The target is a DUF86 domain-containing protein from Planctomycetota.

Target sequence: MPRDRSDFKYVWDMLEAAKVVTSLTATKTLAEYEADIALRYAVERGVEIIGEAARGVSDDFREKHHNIPWSAIIATRHIIAHEYGDLQHDKLWRIATTHIPSLMTQLEAIIATNPPPRSN

Starting minibinder sequence: DDDDDDDPDEFMKDALELRISTFAKRQERNPDEDDEEDAVELLSDVFAFAAKNEKGGDLLSRLLRYLSRRDTESAEKILRRAFSRLRSR

Here is the predicted structure of the unmutated complex.
Amino acid sequence: MPRDRSDFKYVWDMLEAAKVVTSLTATKTLAEYEADIALRYAVERGVEIIGEAARGVSDDFREKHHNIPWSAIIATRHIIAHEYGDLQHDKLWRIATTHIPSLMTQLEAIIATNPPPRSN
Amino acid sequence: DDDDDDDPDEFMKDALELRISTFAKRQERNPDEDDEEDAVELLSDVFAFAAKNEKGGDLLSRLLRYLSRRDTESAEKILRRAFSRLRSR
């Protein structure tokens, strides 16, 4: 199996999740986010998916696209899912509203110049 | 594109700050939980960040303070394992 095709599958997964997170937060405030448990769960899951998919991307691909902060993205995967009472919601909100939209733009640029696998 | 919005070091700082605060709260609420692997990975990542970014020093100091509240053997094992992971990167 070509290594580049596996990498682009993970990049596609990251982009799809980033679009969801960006869409969910675009019309909301921090106060609305903190008050809405369903919104928090959706954003938490979206960010978790991004981090897990990023972990699947090869070192070679990460080096080629070093403008993407792979280590930071992957680092977010460890704090979500099992620590609901421990999670600092304002800190995740900052990531979701500040960093994820920028990541989405970077991933779109990769996909635009490297069409996704047909079996996406 | 906005340079400030794309700063990867700021993304990493925010991610690590979230991880440290979540780890600390979990340690306080669930002191009997086996968190060694999570602590090792977190400390390794904080070490790596602090080595290249001045904002990492505060994060490292904060994490080390939380780890110092554990028994000495546990804290030493986490520290030793984190250095081992850092060297193999």
């Amino acid at each position: 199996m070509p290594r580049d095709r596996s990498d682009f599958k993970y990049v596609w997964d990251m982009l799809e999740a980033a679009k969801v997170v960006t869409s969910l937060t675009a019309t909301k405030t921090l106060a609305e986010y903190e008050a809405d448990i369903a919104l928090r769960y959706a954003v938490e899951r979206g960010v978790e998916i991004i981090g897990e998919a990023a972990r699947g991307v090869s070192d070679d691909f990460r080096e080629k696209h070093h403008n993407i902060p792979w280590s930071a993205i992957i680092a977010t995967r460890h704090i979500i899912a099992h620590e609901y009472g421990d999670l600092q919601h304002d800190k995740l909100w900052r990531i979701a509203t500040t960093h994820i939209p920028s990541l989405m733009t970077q991933l779109e640029a990769i996909i635009a110049t490297n069409p996704p696998p047909r079996s996406n | 594109d906005d340079d400030d919005d794309d700063d990867p070091d700021e993304f990493m700082k925010d991610a690590l700050e979230l991880r440290i605060s979540t780890f600390a709260k979990r340690q306080e609420r669930n002191p009997d939980e086996d968190d060694e692997e999570d602590a090792v990975e977190l400390l390794s990542d904080v070490f790596a960040f602090a080595a290249k970014n001045e904002k990492g020093g505060d994060l490292l100091s904060r994490l080390l303070r939380y780890l110092s509240r554990r028994d000495t053997e546990s804290a030493e094992k986490i520290l030793r394992r984190a250095f081992s992971r850092l060297r193999s990167r």

Every structure and binding outcome described here comes from computation, and none was measured in an experiment.

## Mutant 1: S21D

S21, on helix 2 of the binder, only brushed the target's Q88 and K91. With S21D, predicted binding was essentially unchanged, and the starting design stayed in place. The aspartate did form a salt bridge with K91. An exposed charge pair may gain little, because both partners give up favorable interactions with water.

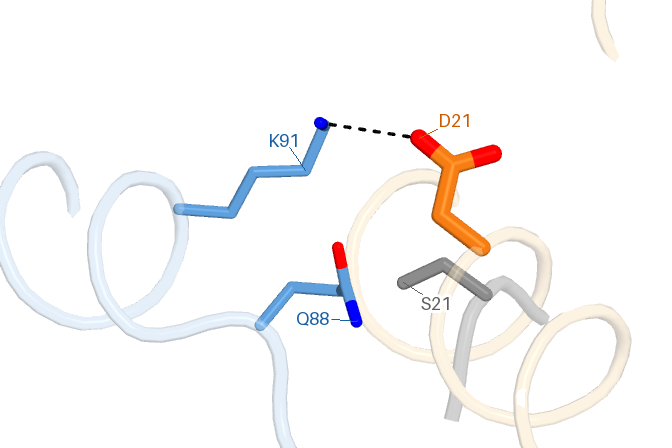
S21D beside target Q88 and K91, with the old side chain in gray, the new one in orange and target residues in blue. Only one of the repeated predictions is pictured each time, with dashes for its possible hydrogen bonds; the discussion ignores those that don't recur across predictions.

## Mutant 2: F11D/D14R

On helix 2, F11 nestled among the target's P69, A72, I73, I95 and H99. D14 lay against target I95, formed a salt bridge with R94 and hydrogen-bonded to H99. Predicted affinity fell with F11D/D14R. The binder adopted a different pose, in which neither new residue held a lasting contact. Putting a charge on a largely nonpolar patch and facing R94 with another arginine could both be costly, but their effects cannot be separated here.

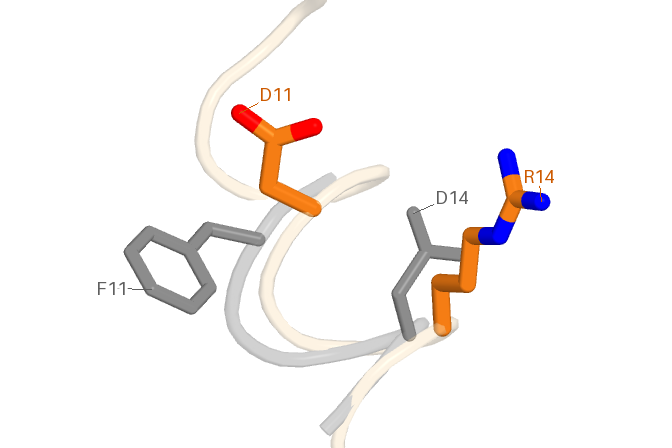
F11D/D14R, with the old binder laid onto the new pose and no target residue near enough to draw.

## Mutant 3: L42I

L42, on binder helix 3, had no consistent contact with the target. L42I scored above the starting design and became the best design so far. The isoleucine made no consistent contact either, so the interface does not explain the gain. Moving the side chain's branch point may have adjusted the binder's own packing.

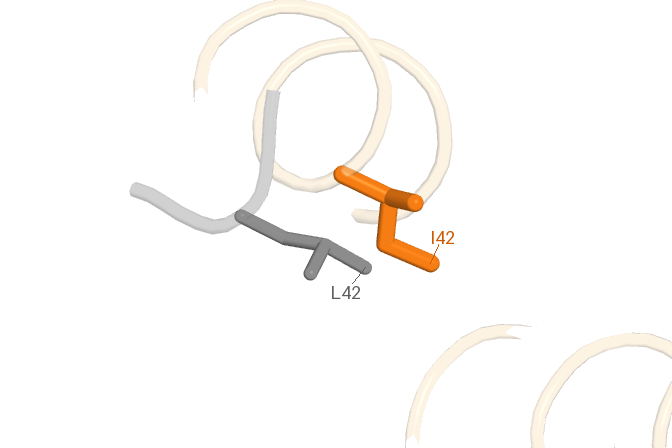
L42I, with no target residue close enough to show.

## Mutant 4: E10D/R26W

Both of these helix 2 residues formed salt bridges: E10 with target R94, while also touching H99, and R26 with target E83, while also touching D86. E10D/R26W was expected to be a weaker binder than the best design so far. The shorter D10 only grazed H99, and W26 rested against D86. Both bridges were gone, and either loss could have contributed.

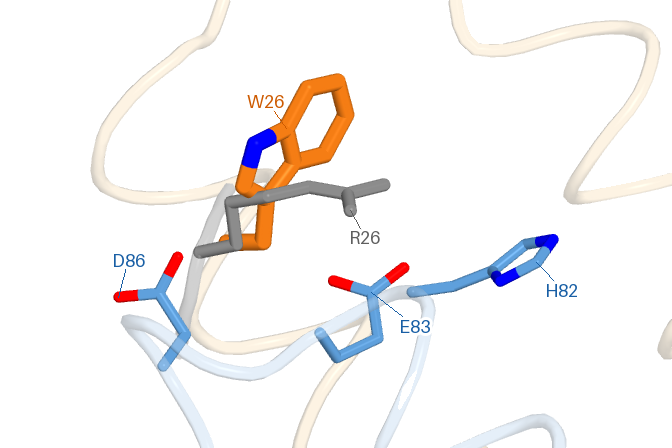
R26W with target H82, E83 and D86.

## Mutant 5: R29A

Farther along helix 2, R29 formed a salt bridge with the target's D86. R29A greatly reduced predicted binding. The alanine had no lasting partner on the target, and binder S21 also lost its contact with target Q88. Arginine's reach and positive charge probably helped secure this end of the helix to the target's acidic loop.

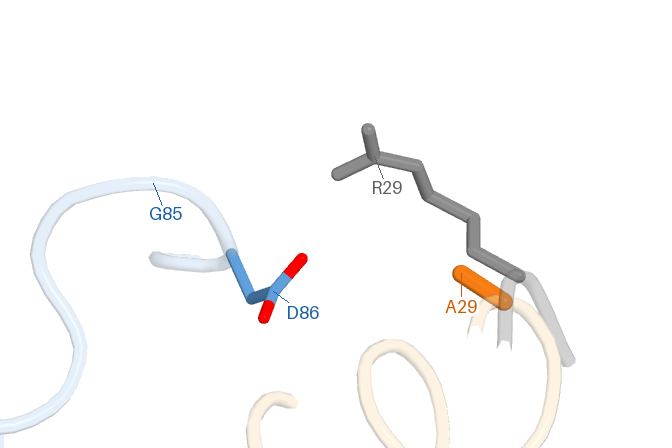
R29A with target G85 and D86.

## Mutant 6: K25A

K25, also on helix 2, leaned against the target's Q88. Predicted affinity rose with K25A, which joined L42I in the best design so far. The alanine made only glancing contact with D86 and Q88. Unlike R29, the lysine had formed no salt bridge with the target, so confining its long, flexible chain may have cost more than its contact returned.

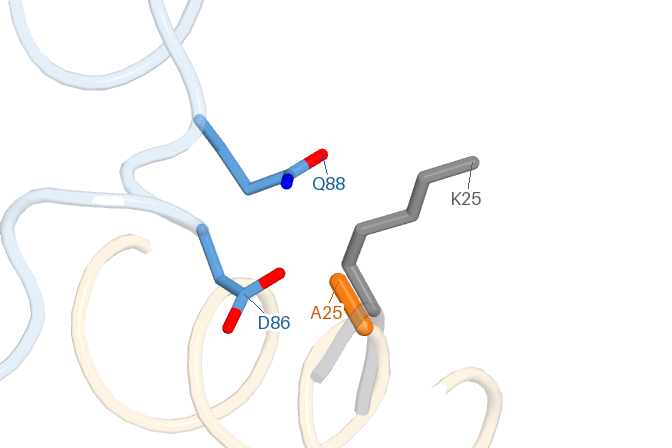
K25A with target D86 and Q88.

## Mutant 7: T22R

T22 on helix 2 sat against the target's loop residues E83 and D86 and hydrogen-bonded to the backbone of Q88. T22R scored far below the best design so far. The binder could no longer be placed reliably, leaving the arginine's contacts uncertain. A compact threonine probably suited the close approach to this loop better than a long, charged side chain.

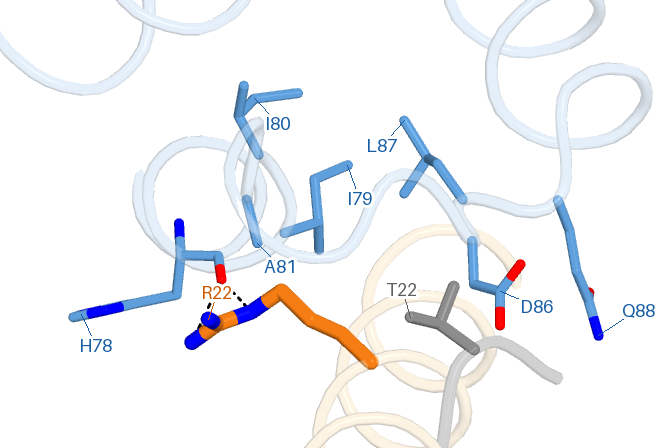
T22R among target residues including I79, A81, D86, L87 and Q88.

## Mutant 8: L18V

From the middle of helix 2, L18 reached into a site formed by the target's I79, L87, Q88, K91 and I95. With L18V, predicted affinity fell sharply. Valine retained only I79 and K91, and the pose shifted. Binder E17 gained a salt bridge with K91, while R19, S21 and T22 lost contacts with target I79, K91 and D86, respectively. Although hydrophobic, valine was probably too short to fill the site as leucine had.

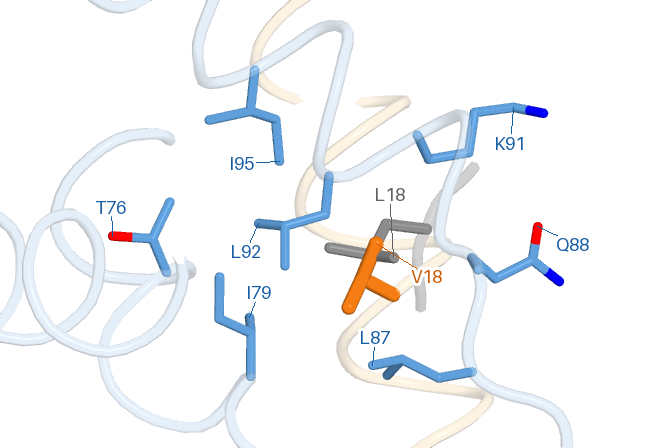
L18V among target residues including I79, L87, Q88, K91 and I95.

## Mutant 9: R26P

Binder R26 paired its charge with the target's E83 and lay alongside D86. R26P was expected to be a much weaker binder. Proline held no stable target contact, and although some contacts appeared elsewhere, others disappeared, including that of binder T22 with E83. Proline lacks both a charge and the backbone NH used in helical hydrogen bonds, so it may have distorted helix 2 as well as removing the bridge.

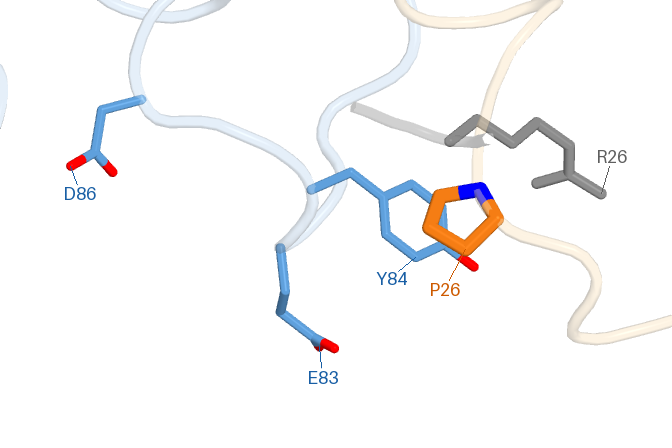
R26P with target E83, Y84 and D86.

## Mutant 10: L18E

L18E placed a carboxylate where the binder's leucine had met the target's nonpolar I79, L87 and I95, along with Q88 and K91. Predicted binding was severely reduced, and no trustworthy pose emerged. Stripping water from a charge in this largely hydrophobic site would probably cost more than any pairing with K91 could repay.

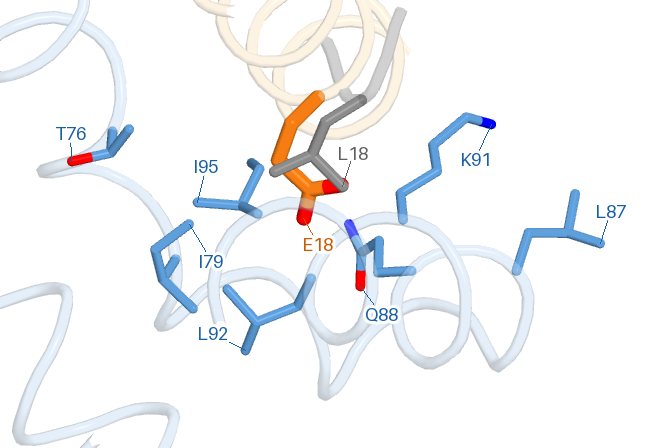
L18E among target residues including I79, L87, K91 and I95.

## Mutant 11: D4E/L18V

D4, on binder helix 1, had no regular partner on the target, whereas L18 occupied the site around target I79, L87 and I95. D4E/L18V scored below the best design so far. E4 remained unengaged, and V18 touched I79, K91 and L92 in a shifted pose, again suggesting a poor fit for valine. The drop was smaller than with L18V alone, for reasons the contacts leave unclear.

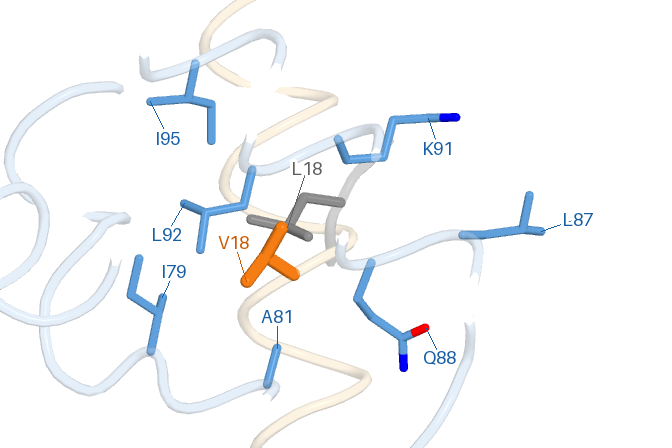
L18V among target residues including I79, L87, K91, L92 and I95.

## Mutant 12: R26Y

R26Y put an aromatic ring in place of the binder arginine that bridged to target E83 and touched D86. Predicted affinity fell. The tyrosine settled against target Y84 instead, and binder L18 picked up a contact with L92. These additions apparently could not make up for the lost charge pair.

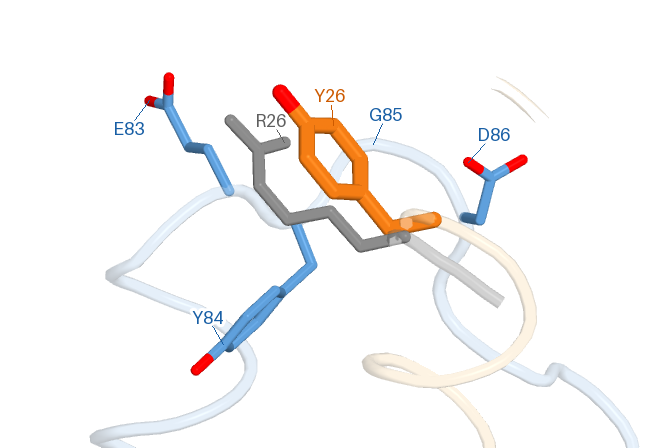
R26Y with target E83, Y84, G85 and D86.

## Mutant 13: L18Q

L18Q introduced a neutral amide at the binder position facing target I79, L87, Q88, K91 and I95. This mutant was expected to bind far more weakly, and its placement on the target was uncertain. Taken with L18E, the result suggested that the site disfavored polar groups even when they carried no charge.

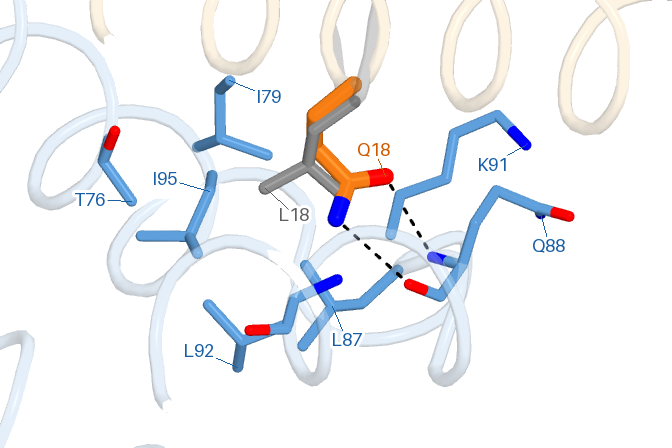
L18Q among target residues including I79, L87, Q88, K91 and I95.

## Mutant 14: L18V/T22R

These binder residues lay one helical turn apart, L18 in the hydrophobic site and T22 against target E83, D86 and the Q88 backbone. L18V/T22R reduced predicted binding by a wide margin. In a shifted pose, V18 touched I79, K91 and L92, while R22 bridged to target E44, hydrogen-bonded to the I79 backbone and met A81. The salt bridge from binder R26 to E83 was lost. Each mutation had been damaging alone, and the new contacts apparently did not compensate for disturbing the original fit.

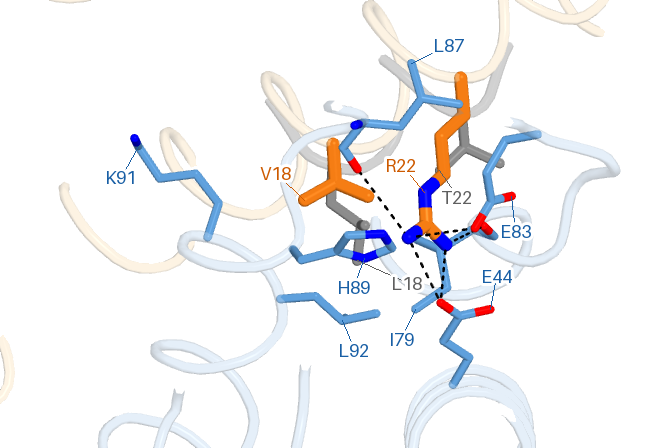
L18V/T22R, with the old binder laid onto the new pose, near target residues including E44, I79, E83 and K91.

## Mutant 15: A15V/T72P

A15 on helix 2 lightly touched the target's A72, A75, T76, I79 and I95. The binder's own T72, on helix 5, had no persistent target contact. A15V/T72P improved predicted binding, and both mutations were carried forward. V15 fitted against target A72 and A75, while P72 remained unengaged. Elsewhere, binder T22 gained a contact with L87 and D14 lost its contact with I95. Valine plausibly filled spare nonpolar space, but neither mutation was tried alone, so the credit cannot be assigned.

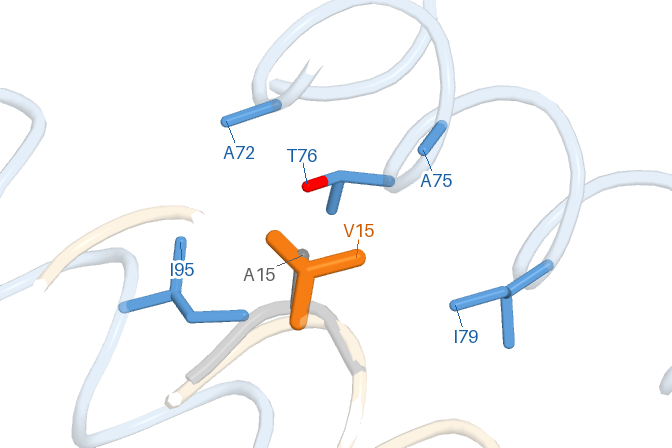
A15V with target A72, A75, T76, I79 and I95.

## Mutant 16: R26L

In the updated design, R26 still formed its salt bridge with target E83 and rested on D86. R26L scored below the best design so far. Leucine merely skimmed D86. Since leucine is well suited to helices, the likely cause was the loss of arginine's charge and reach, consistent with the other replacements at this position.

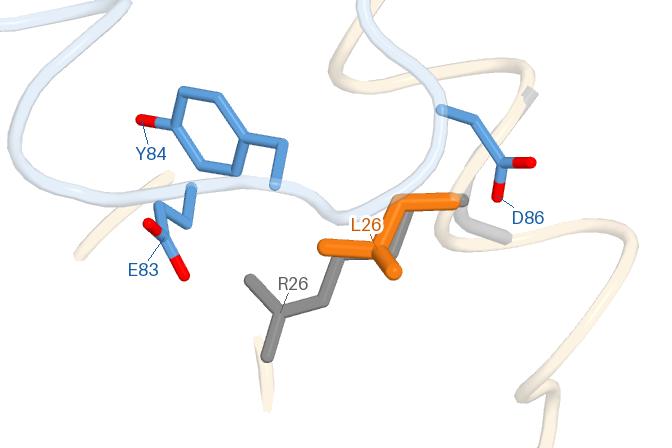
R26L with target E83, Y84 and D86.

## Mutant 17: P8S/T22R

P8, early in helix 2, lay against the target's P69. T22 touched target E83, D86 and L87 and hydrogen-bonded to the Q88 backbone. Predicted affinity fell steeply with P8S/T22R. S8 kept the P69 contact, and R22 bridged to E44, hydrogen-bonded to the backbones of I79 and L87, and touched A81 and Q88. However, binder F11, D14 and V15 lost packing against I95, R94 and A72, respectively. Given the result for T22R alone, accommodating the arginine was the likelier cause, though P8S may have contributed.

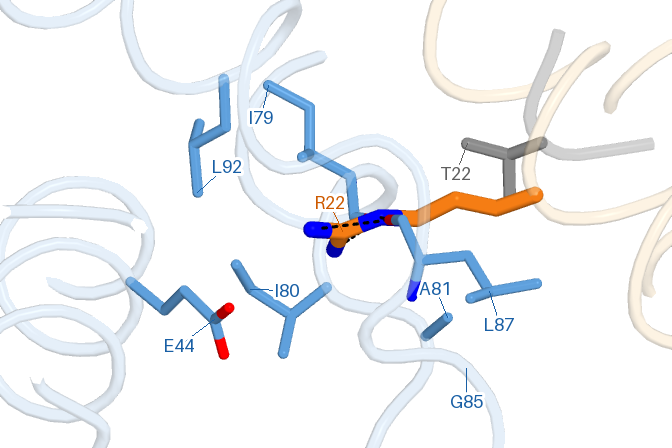
T22R among target residues including E44, I79, A81 and L87.

## The resulting design and the target's preferences

The best design overall was mutant 15, carrying A15V/K25A/L42I/T72P. It was expected to be a much stronger binder than the starting design, and its interface was modelled with confidence.

Final sequence: DDDDDDDPDEFMKDVLELRISTFAARQERNPDEDDEEDAVEILSDVFAFAAKNEKGGDLLSRLLRYLSRRDPESAEKILRRAFSRLRSR

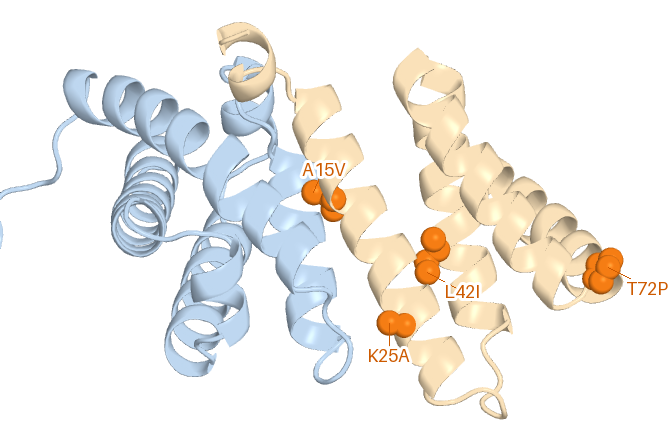
The whole final complex, with the target in pale blue, the binder in pale orange and side chains that differ from the start as orange spheres.

The predictions favored an interface carried by binder helix 2, with a hydrophobic center flanked by matching charges. Position 18 called for leucine to fill the site around target I79, L87 and I95, where shorter, polar and charged replacements all fared worse. F11 covered the neighboring nonpolar patch and D14 engaged target R94 and H99, though these two were only tested together. Toward the target's acidic loop, the preference was for a compact, hydrogen-bonding threonine at 22 and arginines at 26 and 29 to pair with E83 and D86.

The predictions also favored alanine over lysine at 25, isoleucine at 42, and a small hydrophobic valine at 15 in combination with proline at 72. They argued against polar groups in the hydrophobic center, a bulky arginine at 22, and uncharged replacements at 26 or 29, particularly proline at 26. New salt bridges brought no predicted benefit when they came with a disturbed fit along the rest of the helix.